The starting design is a 63-residue minibinder with three helices, set against acyl carrier protein phosphodiesterase.

Target: MNHLAHTLLAGDDEALQLGGMLGDFVHGTPDPARFAPRVIDGIRLHRAIDVYTDAHAEVLAAKAQLPPPYRRYAGILLDMWFDRSLARDFSHWSGRPLAPFSDDLRALLWRQDALLPPALRRFRAYMDLQGLPAGYADDVILGEALAGIGQRLTRANPLDSALPVLLAQETQLQARFEAFFPELREFARGWIENAGGNTQPVASPGNPLSISPCKQGER

Starting design: MDELFWVFFIFQVMKRLMKDSDDDDDLKEIFEEMKKVFKNNGLDDEEDRRLIEDLWKELRRNR

Predicted structure:
Amino acid sequence: MNHLAHTLLAGDDEALQLGGMLGDFVHGTPDPARFAPRVIDGIRLHRAIDVYTDAHAEVLAAKAQLPPPYRRYAGILLDMWFDRSLARDFSHWSGRPLAPFSDDLRALLWRQDALLPPALRRFRAYMDLQGLPAGYADDVILGEALAGIGQRLTRANPLDSALPVLLAQETQLQARFEAFFPELREFARGWIENAGGNTQPVASPGNPLSISPCKQGER
Amino acid sequence: MDELFWVFFIFQVMKRLMKDSDDDDDLKEIFEEMKKVFKNNGLDDEEDRRLIEDLWKELRRNR
């Protein structure tokens, strides 16, 4: 998944949202001297979402629909395409308007400037230029991003022609997204509840102790 | 100047190619290509090099 999905799935917690943006730039064990515990939870949530997504049957089927030579790039193509699907129906999926959500995310990245790795700080400038992540709903912006990547790789690649290929499969990819995304939301919600650990089930009369799973997505 | 914001997209594509690689020779070839792509786009400061090296270490550890 890409920026819109990771930050929506983080819920209303700005620390989790920030971790969702950092997840692609922080490798290995997140440094507790640099990042607050809830930001580290957000980085770990990002990783758990990607692991869940990459293993999901609908996502695997969507990748298999892409023909060569596009299939080699299926990971990035579907990361961006599913953010497009989410953005185009954002009120349906989130109950929230897209533009304010996107504006608030960019404002968060500006307020947290000191925490951002240089690569994310540079990307924030692009997000401002193109109105991301809301801009992923715009096929011109999406196509320019894919073409720009393709021009900068040293290998021959099909990225400047990928958008028409995705559009040709739009109905099938949309059906797969609609089957996949509700399950991803439930996974992320459960992960956040377990990582929060703040609320333990109270013992009930017929069950003296219930213990929630709390270690999913430790990676 | 602002060509440097491409770092995110370039990194994500190369990371995905490396994660999907099925042998060590292919993985090493993609890694060398990533270093070349970063340098060609002016993405060769200390933090950029550290980002690439940290990814390499993580992917090697997990294989």

Helix 1 supplies most of the interface. Its Phe5, Trp6, Phe8 and Phe9 cover a surface that includes the target's Phe25, Phe123, Tyr126 and Ile149, while its Lys15 and Arg16 pair with target aspartates. Helix 2 runs past target residues 152 to 155, and helix 3 reaches the target's Phe25, His27 and Arg122.

All structures and binding outcomes here come from computer predictions, and none has been measured. Each round mutates the template, meaning the best design so far, and is compared with it.

## Round 1: Positions 10 and 11

What does I10L/F11Y do in helix 1?

Prediction: The mutant is predicted to bind better and becomes the template. Leu10 keeps isoleucine's contact with the target's Arg152 and also reaches Ile149. Tyr11 stays against the target's His27 and adds a hydrogen bond, which phenylalanine's ring cannot offer. Either mutation could account for the gain.

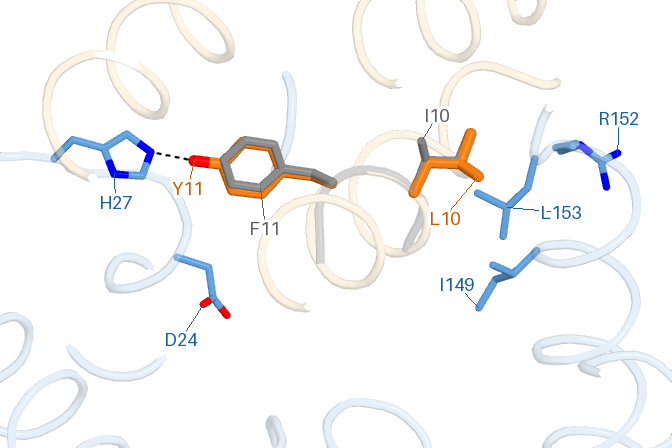
I10L/F11Y near the target's His27, Ile149 and Arg152, with old side chains gray, new ones orange and target residues blue. The close-ups each come from a single predicted structure, whose polar contacts are dashed; the discussion ignores those that don't recur across predictions.

## Round 2: Positions 16 and 33

How does R16K/E33L, spanning helices 1 and 2, compare?

Prediction: It comes out behind, so the template stands. Arg16 forms salt bridges with the target's Asp54 and Asp79, whereas lysine, with its smaller charged group, keeps only Asp79. Leu33 still touches the target's Thr154 and Arg155 but gives up glutamate's hydrogen bonds and salt bridge there. Both losses plausibly matter.

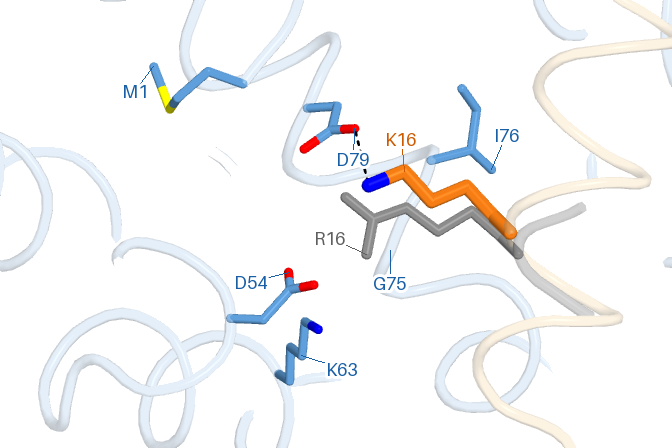
R16K beside the target's Asp54, Lys63 and Asp79.

## Round 3: Position 41

Does lengthening an amide in helix 2, N41Q, matter?

Prediction: Expected binding is about the same, and the template stays. Gln41 rests against the target's Arg152 just as asparagine does. Nearby contacts come and go, but the extra length finds no new partner.

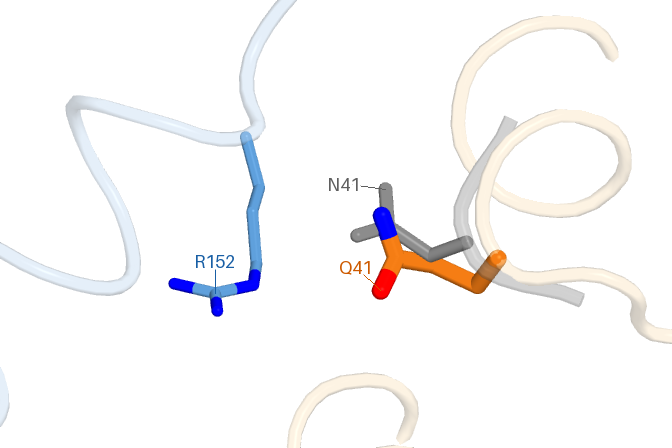
N41Q next to the target's Arg152.

## Round 4: Position 15

What follows from K15R, which exchanges positive residues in helix 1?

Prediction: The mutant is expected to be a weaker binder and is dropped. Arginine retains the salt bridge to the target's Asp24, so that contact does not explain the result. Elsewhere, the binder's Val13 loses the target's Tyr73 and Leu153, hinting that the bulkier group shifts how the helix sits.

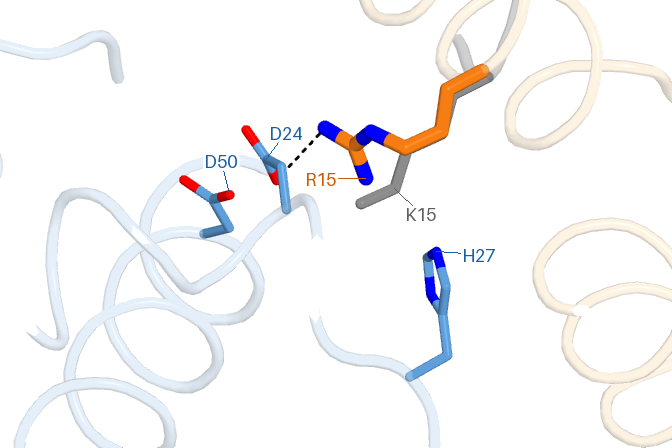
K15R with the target's Asp24, His27 and Asp50.

## Round 5: Position 8

How does helix 1 respond to F8N?

Prediction: The design falls far behind in the prediction, and Phe8 stays. Its ring touches the target's His3, Asp24, Phe25 and Phe123, while asparagine reaches only Phe123. This mutation is made alone, and the likely lesson is that a small polar group cannot replace nonpolar bulk here.

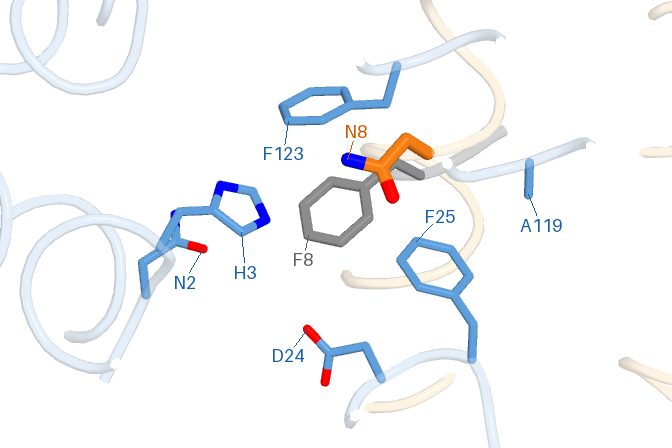
F8N among the target's His3, Asp24, Phe25 and Phe123.

## Round 6: Positions 4 and 47

What happens when L4A/E47A trims helices 1 and 3?

Prediction: The modelled result is essentially level, leaving the template in place. Ala4 still meets the target's Arg122, and Ala47 still meets its Pro118. Since a methyl group preserves each contact, the longer side chains seem to add little.

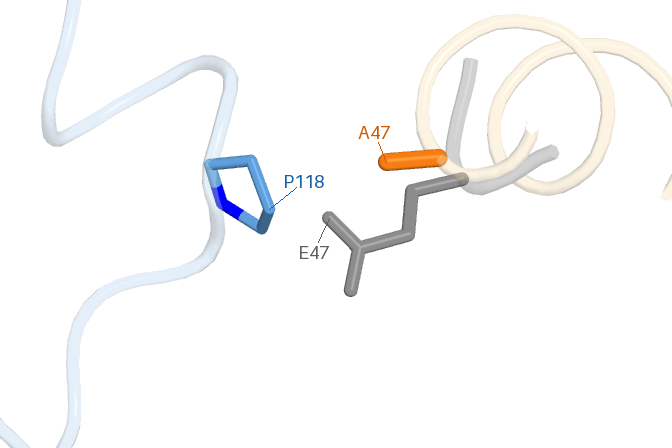
E47A beside the target's Pro118.

## Round 7: Positions 19, 33 and 47

What comes of K19Y/E33A/E47D, with a mutation in each helix?

Prediction: This variant is predicted to bind far worse and is set aside. Tyr19 touches the target's Asp54 but lacks lysine's charge for a salt bridge. Ala33 loses glutamate's bonds to the target's Thr154 and Arg155 and only grazes Arg152. Asp47 keeps its contact with the target's Pro118. The lost polar links at 19 and 33 are the likelier causes, though neither is isolated.

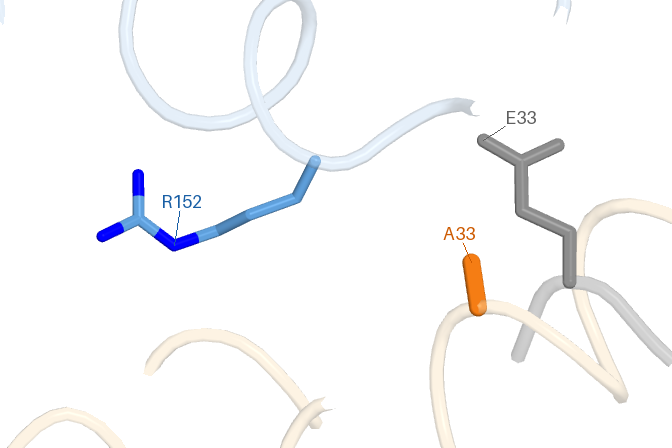
E33A near the target's Arg152, with the old binder laid onto the new pose.

## Round 8: Positions 5, 12 and 29

Where does F5M/Q12L/E29S, in helices 1 and 2, leave the design?

Prediction: It comes out ahead and is the new template. Leu12 trades glutamine's hydrogen bond to the target's Asp24 for added contact with Phe25 and Phe123, rings that suit a nonpolar neighbor. Met5 keeps the target's Tyr126 and adds Ala125. Ser29 hydrogen-bonds to the target's Arg155, where glutamate had no lasting partner. The credit belongs to the set.

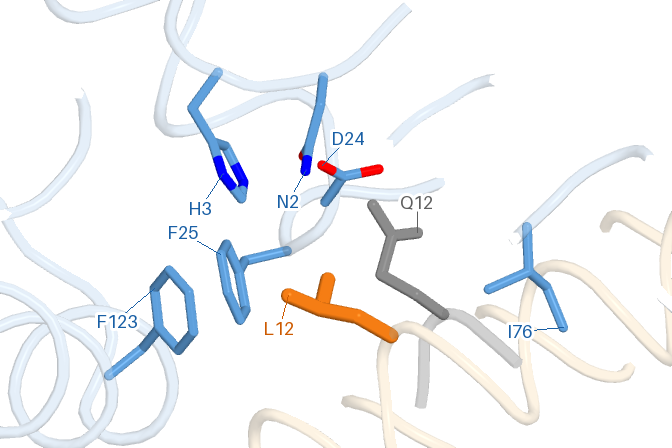
Q12L with the target's Asp24, Phe25 and Phe123.

## Round 9: Positions 9, 17 and 29

What is the effect of F9I/L17Y/S29Y on helices 1 and 2?

Prediction: A much weaker binder is expected, so the template is kept. Ile9 holds the target's Tyr126 and Ile149 but loses Phe123 and Ala145. Tyr17 gains a hydrogen bond to the target's Arg155 and drops a backbone bond to Arg72. Tyr29 lies against that same Arg155 and bonds to Thr154, while the binder's Glu33 loses its salt bridge to Arg155. The new rings may crowd this loop, but no single cause is established.

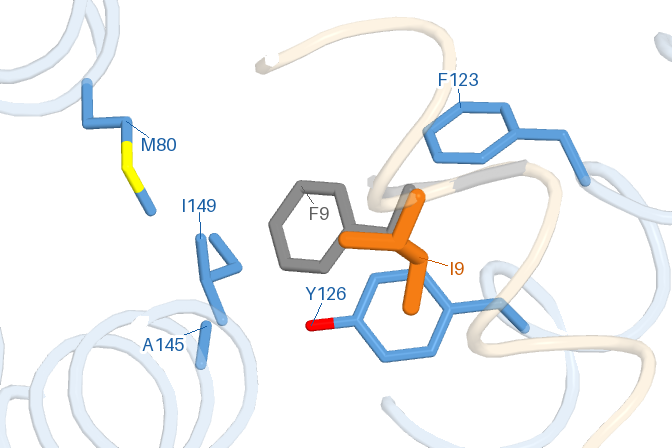
F9I near the target's Phe123, Tyr126, Ala145 and Ile149.

## Round 10: Positions 16 and 51

How does R16Q/L51A fare in helices 1 and 3?

Prediction: Computed binding is far worse, and neither mutation is kept. Neutral Gln16 hydrogen-bonds to the target's Asp79 but forfeits arginine's salt bridges, which removing the like-charge encounter with the target's Lys63 apparently cannot repay. Ala51 also loses leucine's contact with the target's Phe25. As in round 2, Arg16 is implicated without being tested alone.

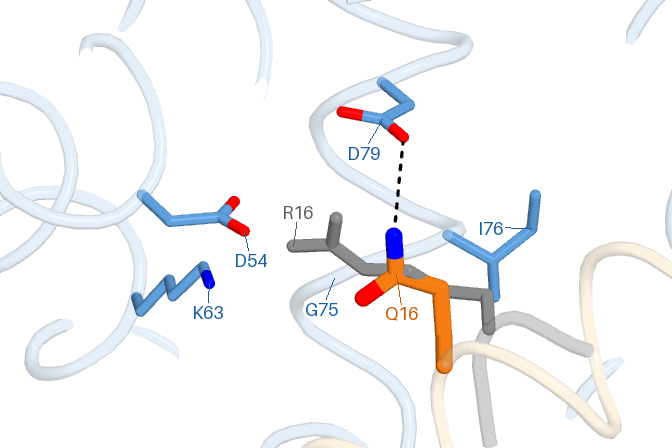
R16Q beside the target's Asp54, Lys63 and Asp79.

## Round 11: Positions 5 and 9

What if helix 1 takes the polar pair M5R/F9S?

Prediction: The variant roughly ties with the template, which remains. Arg5 keeps the target's Tyr126 and loses Ala125. Ser9 retains only the target's Ile149, giving up Phe123, Tyr126 and Ala145. The contacts do not explain why this costs so little, but the ring at 9 appears dispensable.

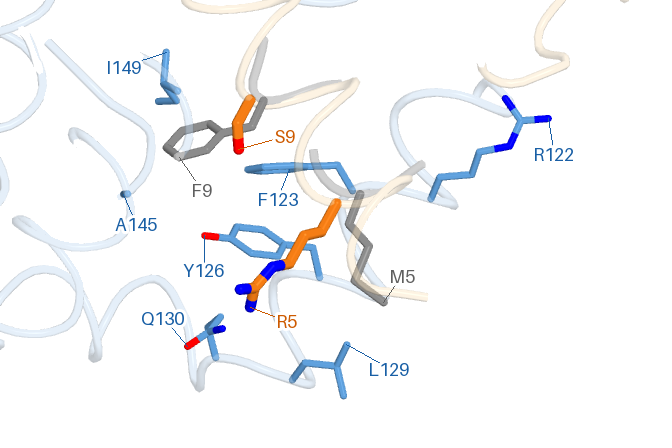
M5R/F9S near the target's Phe123, Tyr126 and Ile149.

## Round 12: Position 43

Does L43I, in the loop after helix 2, make a difference?

Prediction: No real change in binding is expected, and Leu43 stays. Both isomers merely brush the target's Arg122, so their branching probably has little to act on.

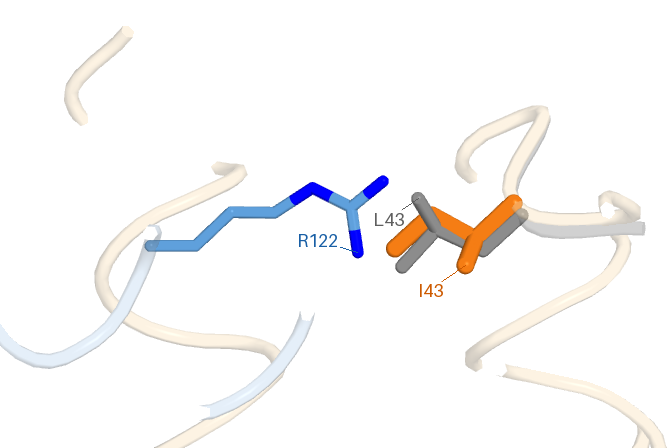
L43I near the target's Arg122.

## Round 13: Positions 20, 48 and 55

What does D20E/D48F/L55F bring to helices 1 and 3?

Prediction: The mutant is predicted to bind worse and is not carried forward. Glu20 gains a salt bridge to the target's Lys63, and Phe55 touches the target's His27 as leucine does. Phe48 exchanges aspartate's salt bridge to the target's Arg122 for contact with Ala119. That lost charge pair is a plausible cause, although the binder's Phe8 also moves off Ala119 and Arg122.

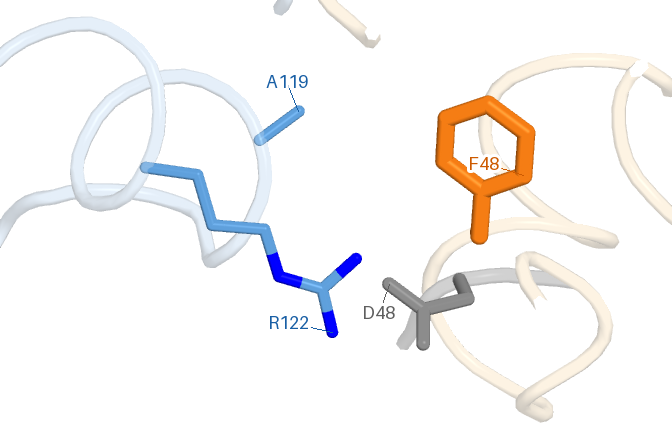
D48F with the target's Ala119 and Arg122.

## Round 14: Position 9

What does F9V do by itself in helix 1?

Prediction: It is expected to be a stronger binder and takes over as the template. Valine keeps the target's Phe123, Tyr126 and Ile149, losing only Ala145. No new contact explains the gain; perhaps a compact side chain lets the helix settle more comfortably. That fits serine's tolerance here and suggests that round 9 may have suffered from its tyrosines or from isoleucine's particular shape.

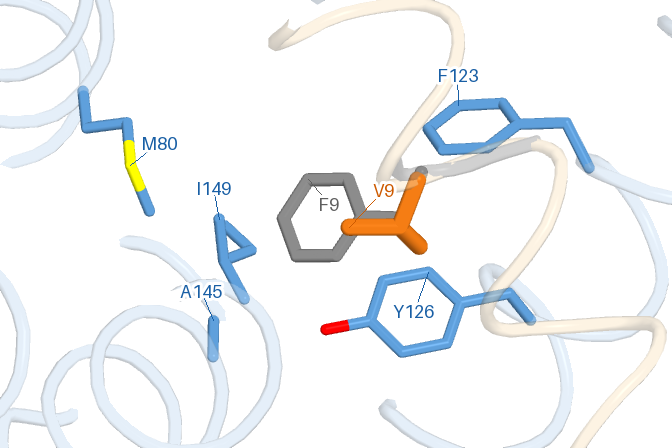
F9V among the target's Phe123, Tyr126, Ala145 and Ile149.

## Round 15: Positions 5, 6 and 8

How does M5Q/W6I/F8I play out along helix 1?

Prediction: It comes out about even, so the template holds. Gln5 loses the target's Leu129, and Ile6 loses its Ala145 and Gly148 while keeping Arg152. Ile8 retains the target's Ala119 and Arg122 and adds Phe25 and Phe123, so gains may offset losses. Read alongside round 5, this suggests that position 8 needs nonpolar bulk but not necessarily a ring.

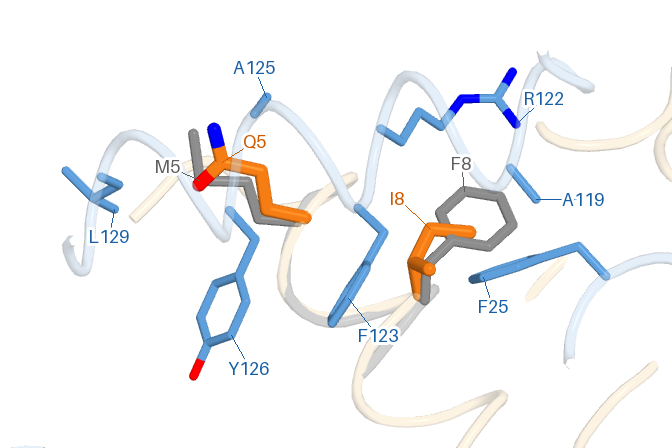
M5Q/F8I with the target's Phe25, Arg122, Phe123 and Tyr126.

## Round 16: Position 58

Does shortening an acid in helix 3, E58D, register?

Prediction: Modelled binding is much the same, and Glu58 stays. Glutamate touches the target's His27 and hydrogen-bonds to the backbone of Gly28, while aspartate hardly reaches either. Those contacts seem to contribute little.

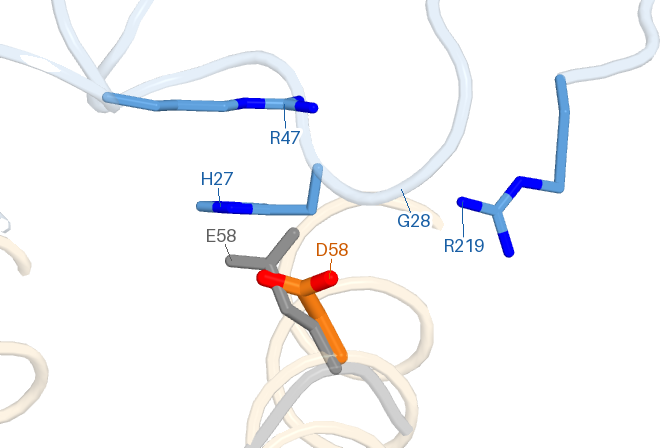
E58D near the target's His27 and Gly28.

## Round 17: Position 13

What does the longer side chain of V13M do in helix 1?

Prediction: The variant is expected to bind about as well, and Val13 stays. Methionine keeps the target's Ile76 and Ile149 and extends to Leu159. There appears to be room for it, but no clear reward.

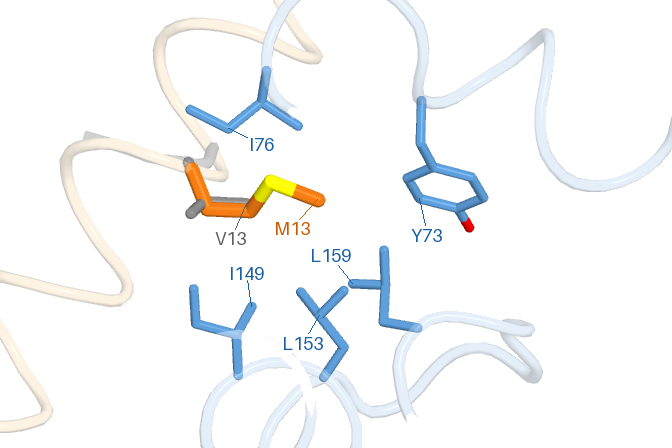
V13M with the target's Ile76, Ile149 and Leu159.

## What the target favors

The best design is the template from round 14, carrying F5M/F9V/I10L/F11Y/Q12L/E29S. It is predicted to bind far better than the starting design, and its modelled interface is a confident one.

Final design: MDELMWVFVLYLVMKRLMKDSDDDDDLKSIFEEMKKVFKNNGLDDEEDRRLIEDLWKELRRNR

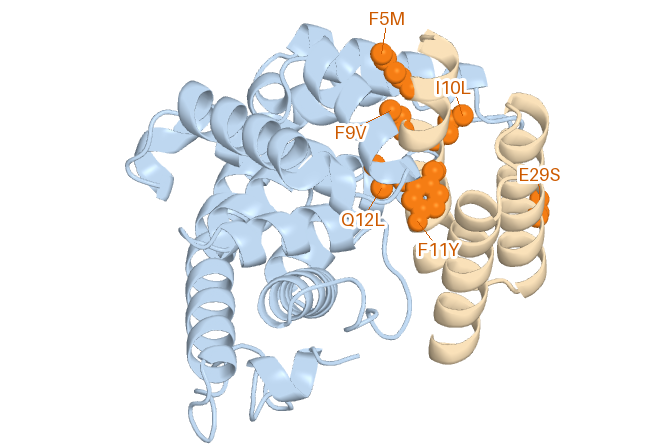
The whole final complex, with the target pale blue, the binder pale orange and side chains that differ from the start as orange spheres.

The predictions favor a nonpolar face on helix 1, set against the target's Phe25, Ile76, Phe123, Tyr126 and Ile149. On the binder, the clearest preferences, each tested alone, are phenylalanine over asparagine at 8, valine over phenylalanine at 9 and lysine over arginine at 15. Isoleucine also appears acceptable at 8. Leu10, Tyr11 and Leu12 arrive in favorable combinations, with Tyr11 hydrogen-bonding to the target's His27.

Around that face, the predictions favor matching charges and polar groups: the binder's Lys15 with the target's Asp24, Arg16 with Asp54 and Asp79, Lys19 with Asp54, and Glu33 with the Thr154 loop. Evidence for binder positions 16, 19 and 33 comes only from combined mutations.

The changes to avoid, by these predictions, are a small polar residue at binder position 8 and, less certainly, removing those charges, adding tyrosines at 17 and 29 together, shrinking Leu51 or replacing Asp48 with a ring. Binder positions 4, 5, 13, 41, 43, 47 and 58 appear to allow some latitude.